# Fitting a nanobody to the helices of FlgN

The target is the flagellar protein FlgN from Paracoccaceae, and its helical site poses a mixed chemical problem. Leucines and a phenylalanine lie among acidic and basic side chains, so a binder has to cover greasy surface without stranding the neighboring charges away from water.

Target sequence: MNPKDLSRLTGLAEMMLDHRLAQLRLASEAKARSEAALAGLSRSAPTSPGDLVGASAALAGVAYERWADSRRAEINLVLARQTRHWLDVRDGALEAFGKAEALQRLREKLAR

Starting nanobody: EVQLVESGGGLVQAGGSLRLSCVASGITISSNLLAWYRQPPGNERDWVATIYDSVELYADSVKGRFTVSRDNAKNTLYLQMNSLEPEDTATYYCWDRDNNIWGQGTLVTVSS

Structure prediction before any mutation:
Amino acid sequence: MNPKDLSRLTGLAEMMLDHRLAQLRLASEAKARSEAALAGLSRSAPTSPGDLVGASAALAGVAYERWADSRRAEINLVLARQTRHWLDVRDGALEAFGKAEALQRLREKLAR
Amino acid sequence: EVQLVESGGGLVQAGGSLRLSCVASGITISSNLLAWYRQPPGNERDWVATIYDSVELYADSVKGRFTVSRDNAKNTLYLQMNSLEPEDTATYYCWDRDNNIWGQGTLVTVSS
């Protein structure tokens, strides 16, 4: 492989790596937002409000837990898809990094 | 002046552990792609681990034994090395891809 072709391939590999890293950052951020939403539901468990007593407090607690269970199910479905996507993008980034590293190493050998 | 300075290397017996540090000055590394490389005596430099955002990538030879991490408050990259083997003997370098800057290296010697 001549030096001009190698320089072009190395540049293309670096651009692909940058693209995969950008995809990975976006996938990680989306996944992190879903995880935070799920954690927020865990932290928001009802406390005994000062203005509610007896049966009214019990009914409010049951209503909250039913809503929270439904919301957790929705978030977990989204999180499952985000995790599959994140794994695919991660594998792509690892492949791109390996290719960029191999080409850069070859370029260093030929230049010196 | 921009520089990376590694520390934490030394002599350790097989099965032992070491933690390497790479302190950056003159740049902020918090969003950069950072990597550890190692150069065994008389051999070429080998990739060890990479950290980018929340993603960690590892060479097969160190997967499960080494952990890369970053402390943005201290502007420091770490490599936790466990279950060390004589084959891990090398000078370890940190690298900032975004700035294309290398540290001077820290020697790790693993005796059997």

Every structure and outcome here is a model's prediction about the interface, and none is a laboratory measurement. Residues are numbered sequentially along each chain, not by an antibody scheme. Each mutant is compared with the parent sequence, meaning the best design up to that point.

## Mutant 1: p.Leu33Arg and p.Tyr52Trp

The binder's Leu33 in CDR1 and Tyr52 in CDR2 both rest against target Leu21. With both replaced, the nanobody is expected to be a weaker binder. It has no reliable modelled pose. Either a charge or a larger ring might be awkward beside that leucine, but the pair does not reveal which matters.

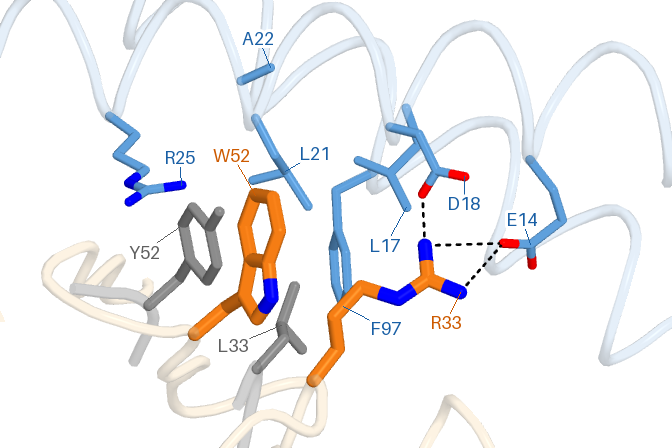
Edits p.Leu33Arg and p.Tyr52Trp near target Leu21 and Phe97, with old side chains in gray, new ones in orange and target residues in blue. Only one of the repeated predictions is pictured each time, with dashes for its possible hydrogen bonds; some don't hold up in repeat predictions, and the text doesn't count them.

## Mutant 2: p.Leu33Pro

Here the binder's Leu33, which touches target Leu21, changes alone. Proline is predicted to weaken binding, and the complex cannot be placed with confidence. Proline has less reach and restricts the backbone, so it may cost packing or distort CDR1.

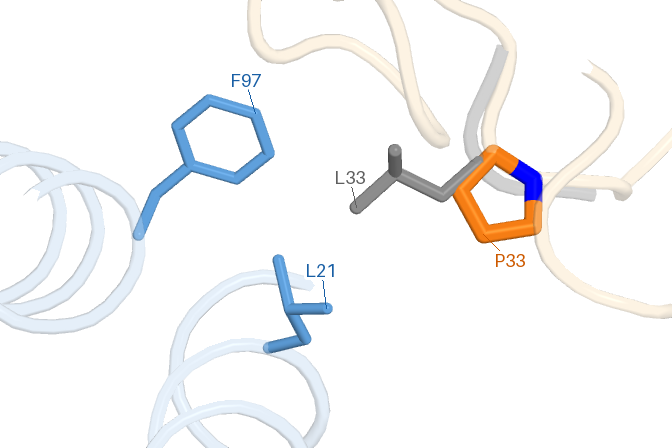
Edit p.Leu33Pro laid onto the parent's pose, with target Leu21 and Phe97.

## Mutant 3: p.Asp53Ser

The binder's Asp53 in CDR2 only grazes target Arg25. Serine is predicted to be tolerated, with essentially no change, and the parent sequence stays. The new side chain makes the same marginal contact, suggesting that the acid contributes little.

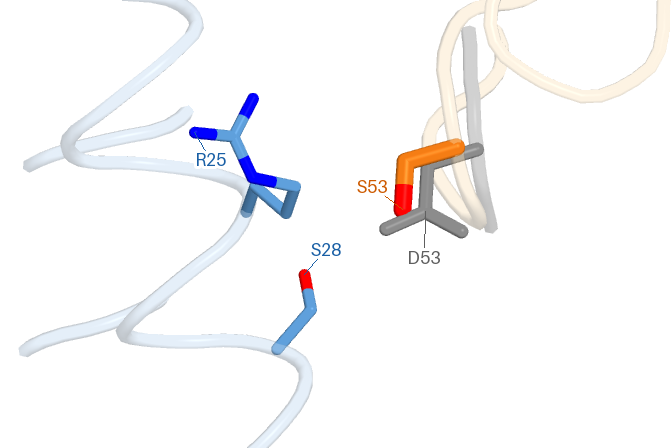
Edit p.Asp53Ser beside target Arg25 and Ser28.

## Mutant 4: p.Asp53Arg

The same binder aspartate, at the fringe of target Arg25, now has its charge reversed. This is expected to enhance affinity greatly, and the mutant becomes the parent sequence.

Arg53 itself holds no persistent contact. Elsewhere, binder Asn100 gains a hydrogen bond to target Gln104, binder Leu33 leaves target Leu21, and binder Arg97 loses target Glu14 and Leu17. These changes do not readily explain the gain, and the serine result suggests that removing the acid is not enough.

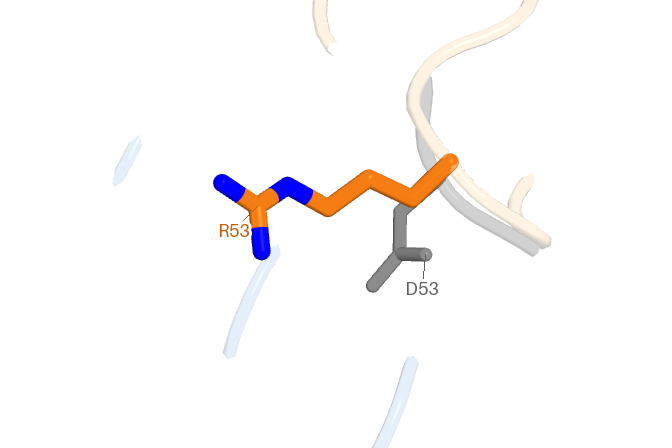
Edit p.Asp53Arg with the old binder laid onto the new pose and no target residue close enough to draw.

## Mutant 5: p.Tyr52Ile and p.Arg97His

The binder's Tyr52 lies against target Leu21, while its Arg97 in CDR3 forms a salt bridge with target Asp18. Together the edits are predicted to be severely damaging, and no dependable pose emerges. Histidine is shorter and mostly neutral, so it would probably lose the bridge, although isoleucine may share the blame.

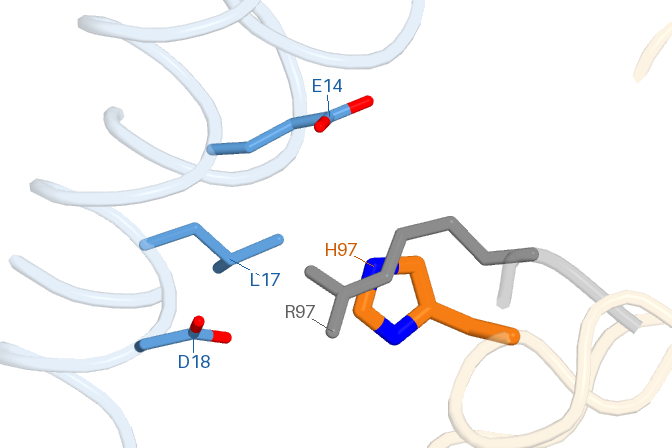
Edit p.Arg97His near target Glu14, Leu17 and Asp18.

## Mutant 6: p.Asn100Arg

The binder's Asn100 in CDR3 hydrogen-bonds to target Gln104. Arginine here is computed to be strongly unfavorable.

Arg100 forms a salt bridge with target Glu14, but the pose shifts. Binder Arg97 also bridges to Glu14, binder Asp46 pairs with target Arg105, and binder Leu33 returns to target Leu21, while binder Val55 leaves target Arg25. The new pairings evidently do not guarantee a better overall fit.

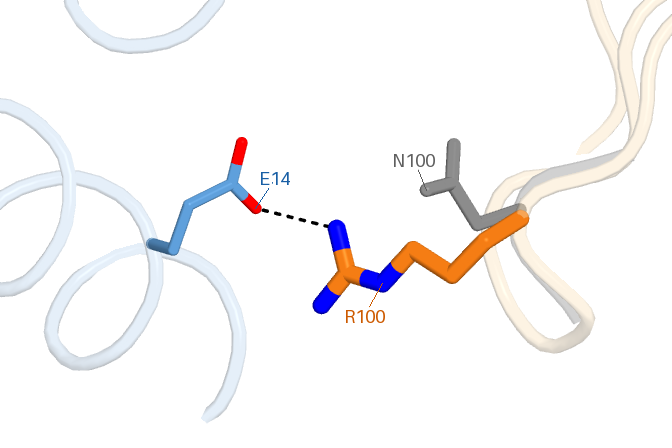
Edit p.Asn100Arg near target Glu14, with the old binder laid onto the new pose.

## Mutant 7: p.Glu56Thr and p.Asn100Arg

The binder's Glu56 in CDR2 has no lasting target contact, and its Asn100 again starts out bonded to target Gln104. This combination is predicted to strengthen binding, and both edits are carried forward.

Arg100 bridges to target Glu14 despite lying near the like charge of target Arg107. Thr56 makes no steady contact, yet it is the only difference from mutant 6. Removing the acid may help the binder accommodate Arg100, but the contacts do not show how, and Thr56 is never tested alone.

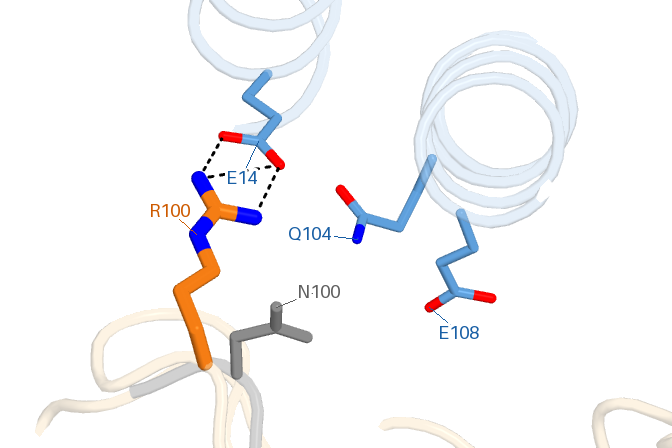
Edit p.Asn100Arg among target Glu14, Gln104 and Glu108.

## Mutant 8: p.Arg100Lys

The binder's Arg100 pairs with target Glu14 and sits near target Arg107. With lysine, the nanobody is expected to be a much weaker binder. Lys100 keeps the charge but finds no stable partner, so arginine's longer reach and broad guanidinium group probably matter.

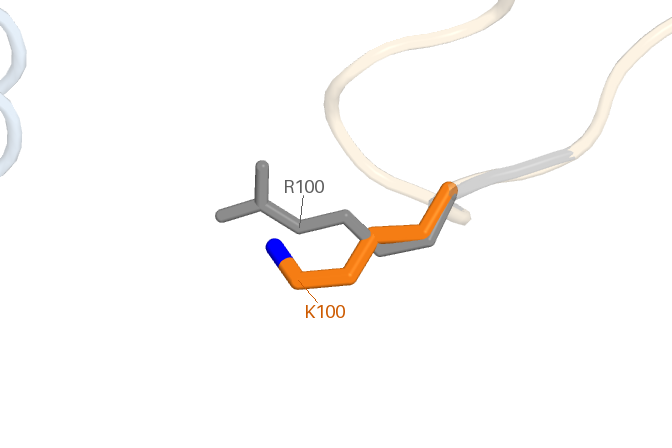
Edit p.Arg100Lys with the old binder laid onto the new pose and no target residue within drawing range.

## Mutant 9: p.Val55Leu

The binder's Val55 in CDR2 nestles against target Leu24 and Arg25. Lengthening it is expected to reduce affinity sharply.

Leu55 keeps those neighbors and adds target Leu21, and binder Trp95 reaches target Phe97. However, binder Leu57 loses target Ala93, and binder Arg97 stops packing against target Glu14. The extra bulk may push other parts of the interface out of register.

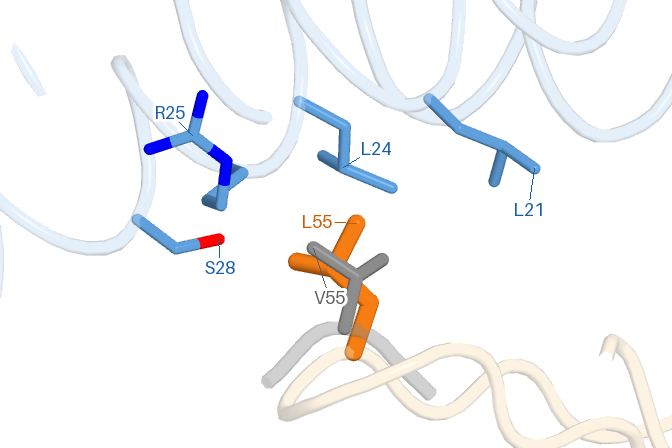
Edit p.Val55Leu against target Leu21, Leu24 and Arg25.

## Mutant 10: p.Thr50Arg

The binder's Thr50 in CDR2 touches the ring of target Phe97. The edit is predicted to be highly damaging.

Arg50 still touches the ring and adds a salt bridge to target Glu101, but the binder moves. Its Asp46 ends up near that same glutamate, and the packing of its Leu57 on target Ala93 and its Arg97 on target Glu14 is lost. A long charged side chain seems hard to fit here.

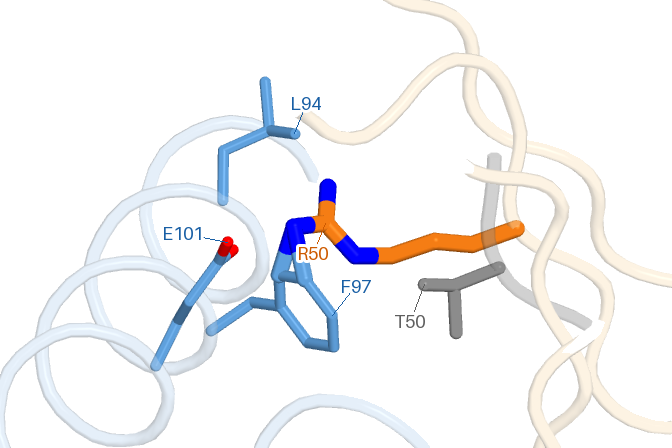
Edit p.Thr50Arg near target Leu94, Phe97 and Glu101.

## Mutant 11: p.Ser30Asp and p.Ser31Thr

Neither of these binder serines in CDR1 touches the target consistently. The pair of edits is computed to be very unfavorable.

The new residues also stay clear, yet binder Thr50, Leu57 and Arg97 lose their packing against target Phe97, Ala93 and Glu14, respectively. An indirect effect of loop shape or charge is possible, but it cannot be assigned to either edit.

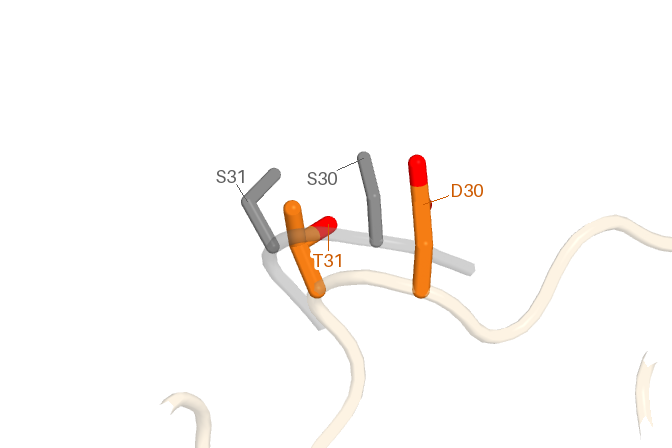
Edits p.Ser30Asp and p.Ser31Thr, with no target residue near enough to draw.

## Mutant 12: p.Arg100Phe

An aromatic ring replaces the binder arginine that bridges to target Glu14 near target Arg107. The change is predicted to weaken binding, though less than lysine does. Phe100 leans on target Gln104, which may partly offset the missing bridge, while binder Arg97 loses its packing against Glu14.

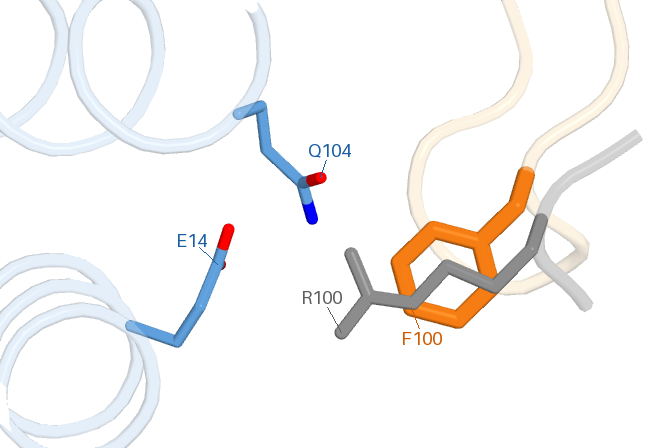
Edit p.Arg100Phe near target Glu14 and Gln104.

## Mutant 13: p.Thr50Ala and p.Arg100Leu

The binder's Thr50 contacts target Phe97, and its Arg100 pairs with target Glu14. The double mutant is expected to be a far weaker binder, and its placement is uncertain. Alanine offers less surface and leucine cannot form a salt bridge, so either or both could be responsible.

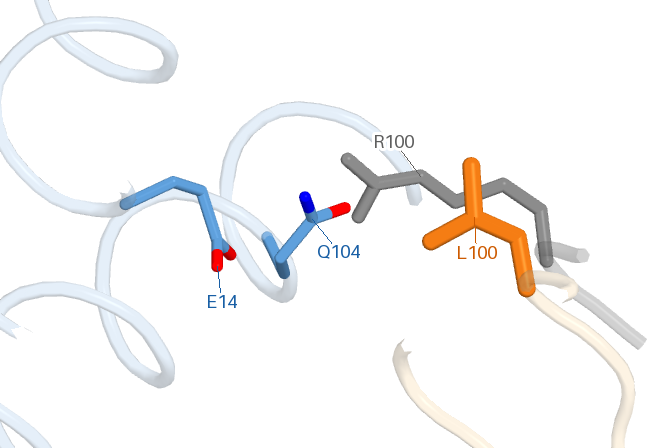
Edit p.Arg100Leu near target Glu14 and Gln104.

## Mutant 14: p.Ser54Asp

The binder's Ser54 in CDR2 just brushes target Arg25. Aspartate is expected to reduce affinity substantially.

Asp54 hydrogen-bonds to target Ser28 and Trp86 and packs against the latter. Binder Leu33 and Arg53 gain contacts too, but binder Trp47, Val55 and Leu57 lose target Leu94, Arg25 and Ala93, respectively. The new bonds at the edge seem to come at the expense of established packing.

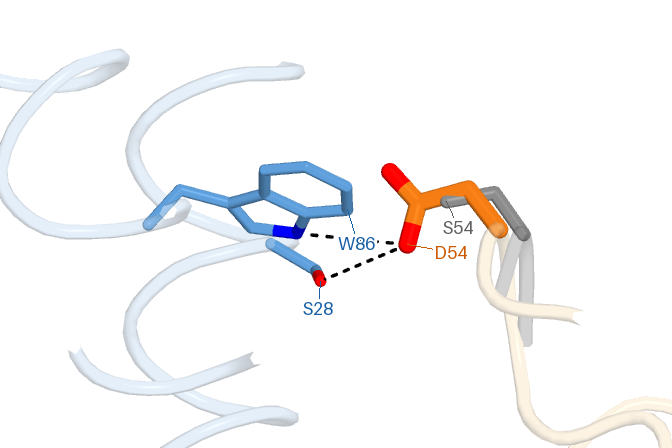
Edit p.Ser54Asp near target Ser28 and Trp86, with the old binder laid onto the new pose.

## Mutant 15: p.Tyr52Ile and p.Arg97Lys

The binder's Tyr52 touches target Leu21, and its Arg97 lies against target Glu14 while bridging to target Asp18. These edits are predicted to weaken binding markedly, leaving no trustworthy pose. Keeping a positive charge at position 97 does not suffice, but because mutant 5 also contains Ile52, neither mutant separates the two positions.

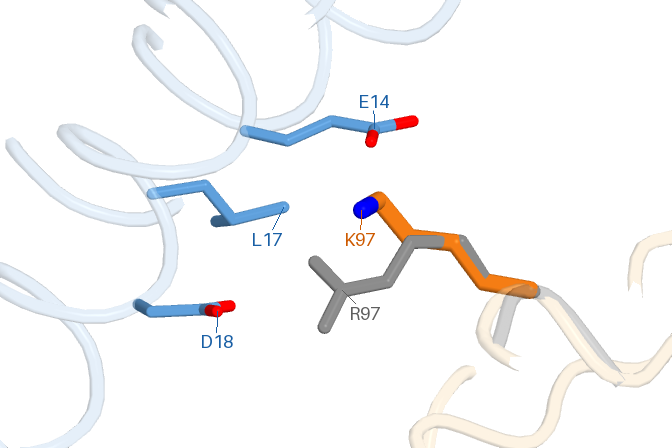
Edit p.Arg97Lys laid onto the parent's pose, with target Glu14, Leu17 and Asp18.

## Mutant 16: p.Tyr52Arg

The binder's Tyr52, resting on target Leu21, is now the only residue changed. Arginine is predicted to be advantageous, and this mutant takes over as the parent sequence.

Arg52 keeps the Leu21 contact, packs against target Asp18 and forms a salt bridge with it. Its hydrocarbon stem probably serves the leucine while its charged tip serves the acid, a combination that tyrosine, tryptophan and isoleucine cannot offer.

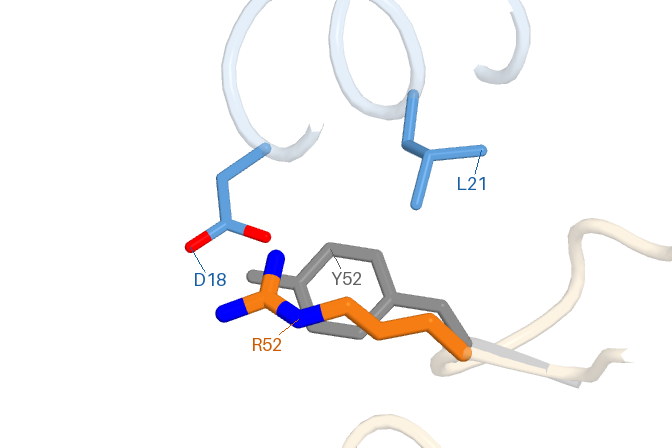
Edit p.Tyr52Arg against target Asp18 and Leu21.

## Mutant 17: p.Leu33Ala

In this parent sequence, the binder's Leu33 sits against target Leu17. Trimming it to alanine is computed to be deeply unfavorable, and no convincing pose remains. As with proline, the result suggests that leucine's bulk fills a nonpolar space or supports CDR1.

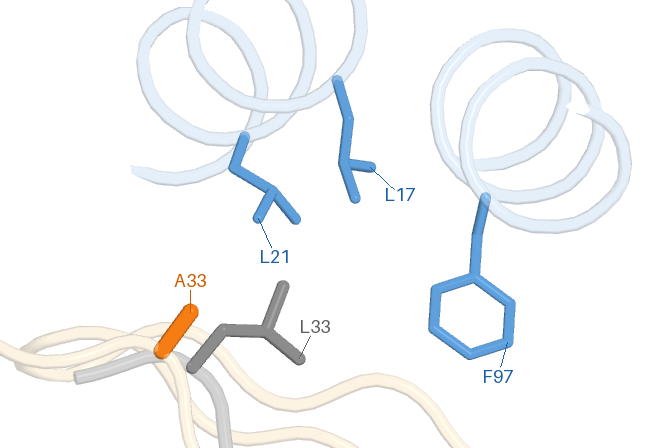
Edit p.Leu33Ala near target Leu17, Leu21 and Phe97.

## What this target wants from a binder

The best design is mutant 16, which carries p.Tyr52Arg, p.Asp53Arg, p.Glu56Thr and p.Asn100Arg. It has a confidently modelled interface and is expected to be a much stronger binder than the starting nanobody.

Final sequence: EVQLVESGGGLVQAGGSLRLSCVASGITISSNLLAWYRQPPGNERDWVATIRRSVTLYADSVKGRFTVSRDNAKNTLYLQMNSLEPEDTATYYCWDRDNRIWGQGTLVTVSS

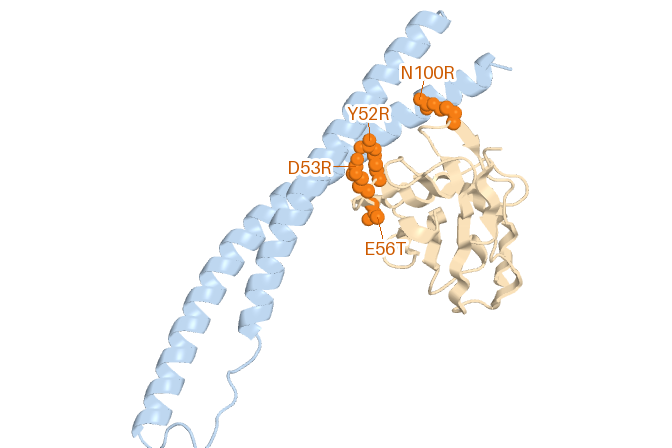
The final complex, with the target in pale blue, the binder in pale orange and side chains that differ from the start as orange spheres.

The predictions favor closely fitted packing on the target's nonpolar residues. This means binder Leu33 on target Leu17, a compact Thr50 on Phe97, and Val55 on Leu24 and Arg25. Binder Trp47 and Leu57 extend the packing over target Leu21, Ala93, Leu94 and Phe97, while binder Tyr37 and Arg45 hydrogen-bond to target Glu101 and Arg105. Those four binder residues are never edited, so their importance rests on contacts alone.

At the target's acidic Glu14 and Asp18, the predictions favor arginines. Binder Arg52 and Arg97 bridge to Asp18, although Arg97 is never changed alone. Binder Arg100 bridges to Glu14 and hydrogen-bonds to target Gln104, and it is favored only in company with Thr56. Binder Arg53 is also favored, for reasons the contacts leave open.

The predictions argue against shrinking binder position 33, enlarging 55, placing arginine at 50 or aspartate at 54, changing 30 and 31 together to aspartate and threonine, and treating lysine as equivalent to arginine at 100. They also warn against judging an edit by its new contact alone, since several mutants that gain one are computed to lose packing elsewhere and bind more weakly.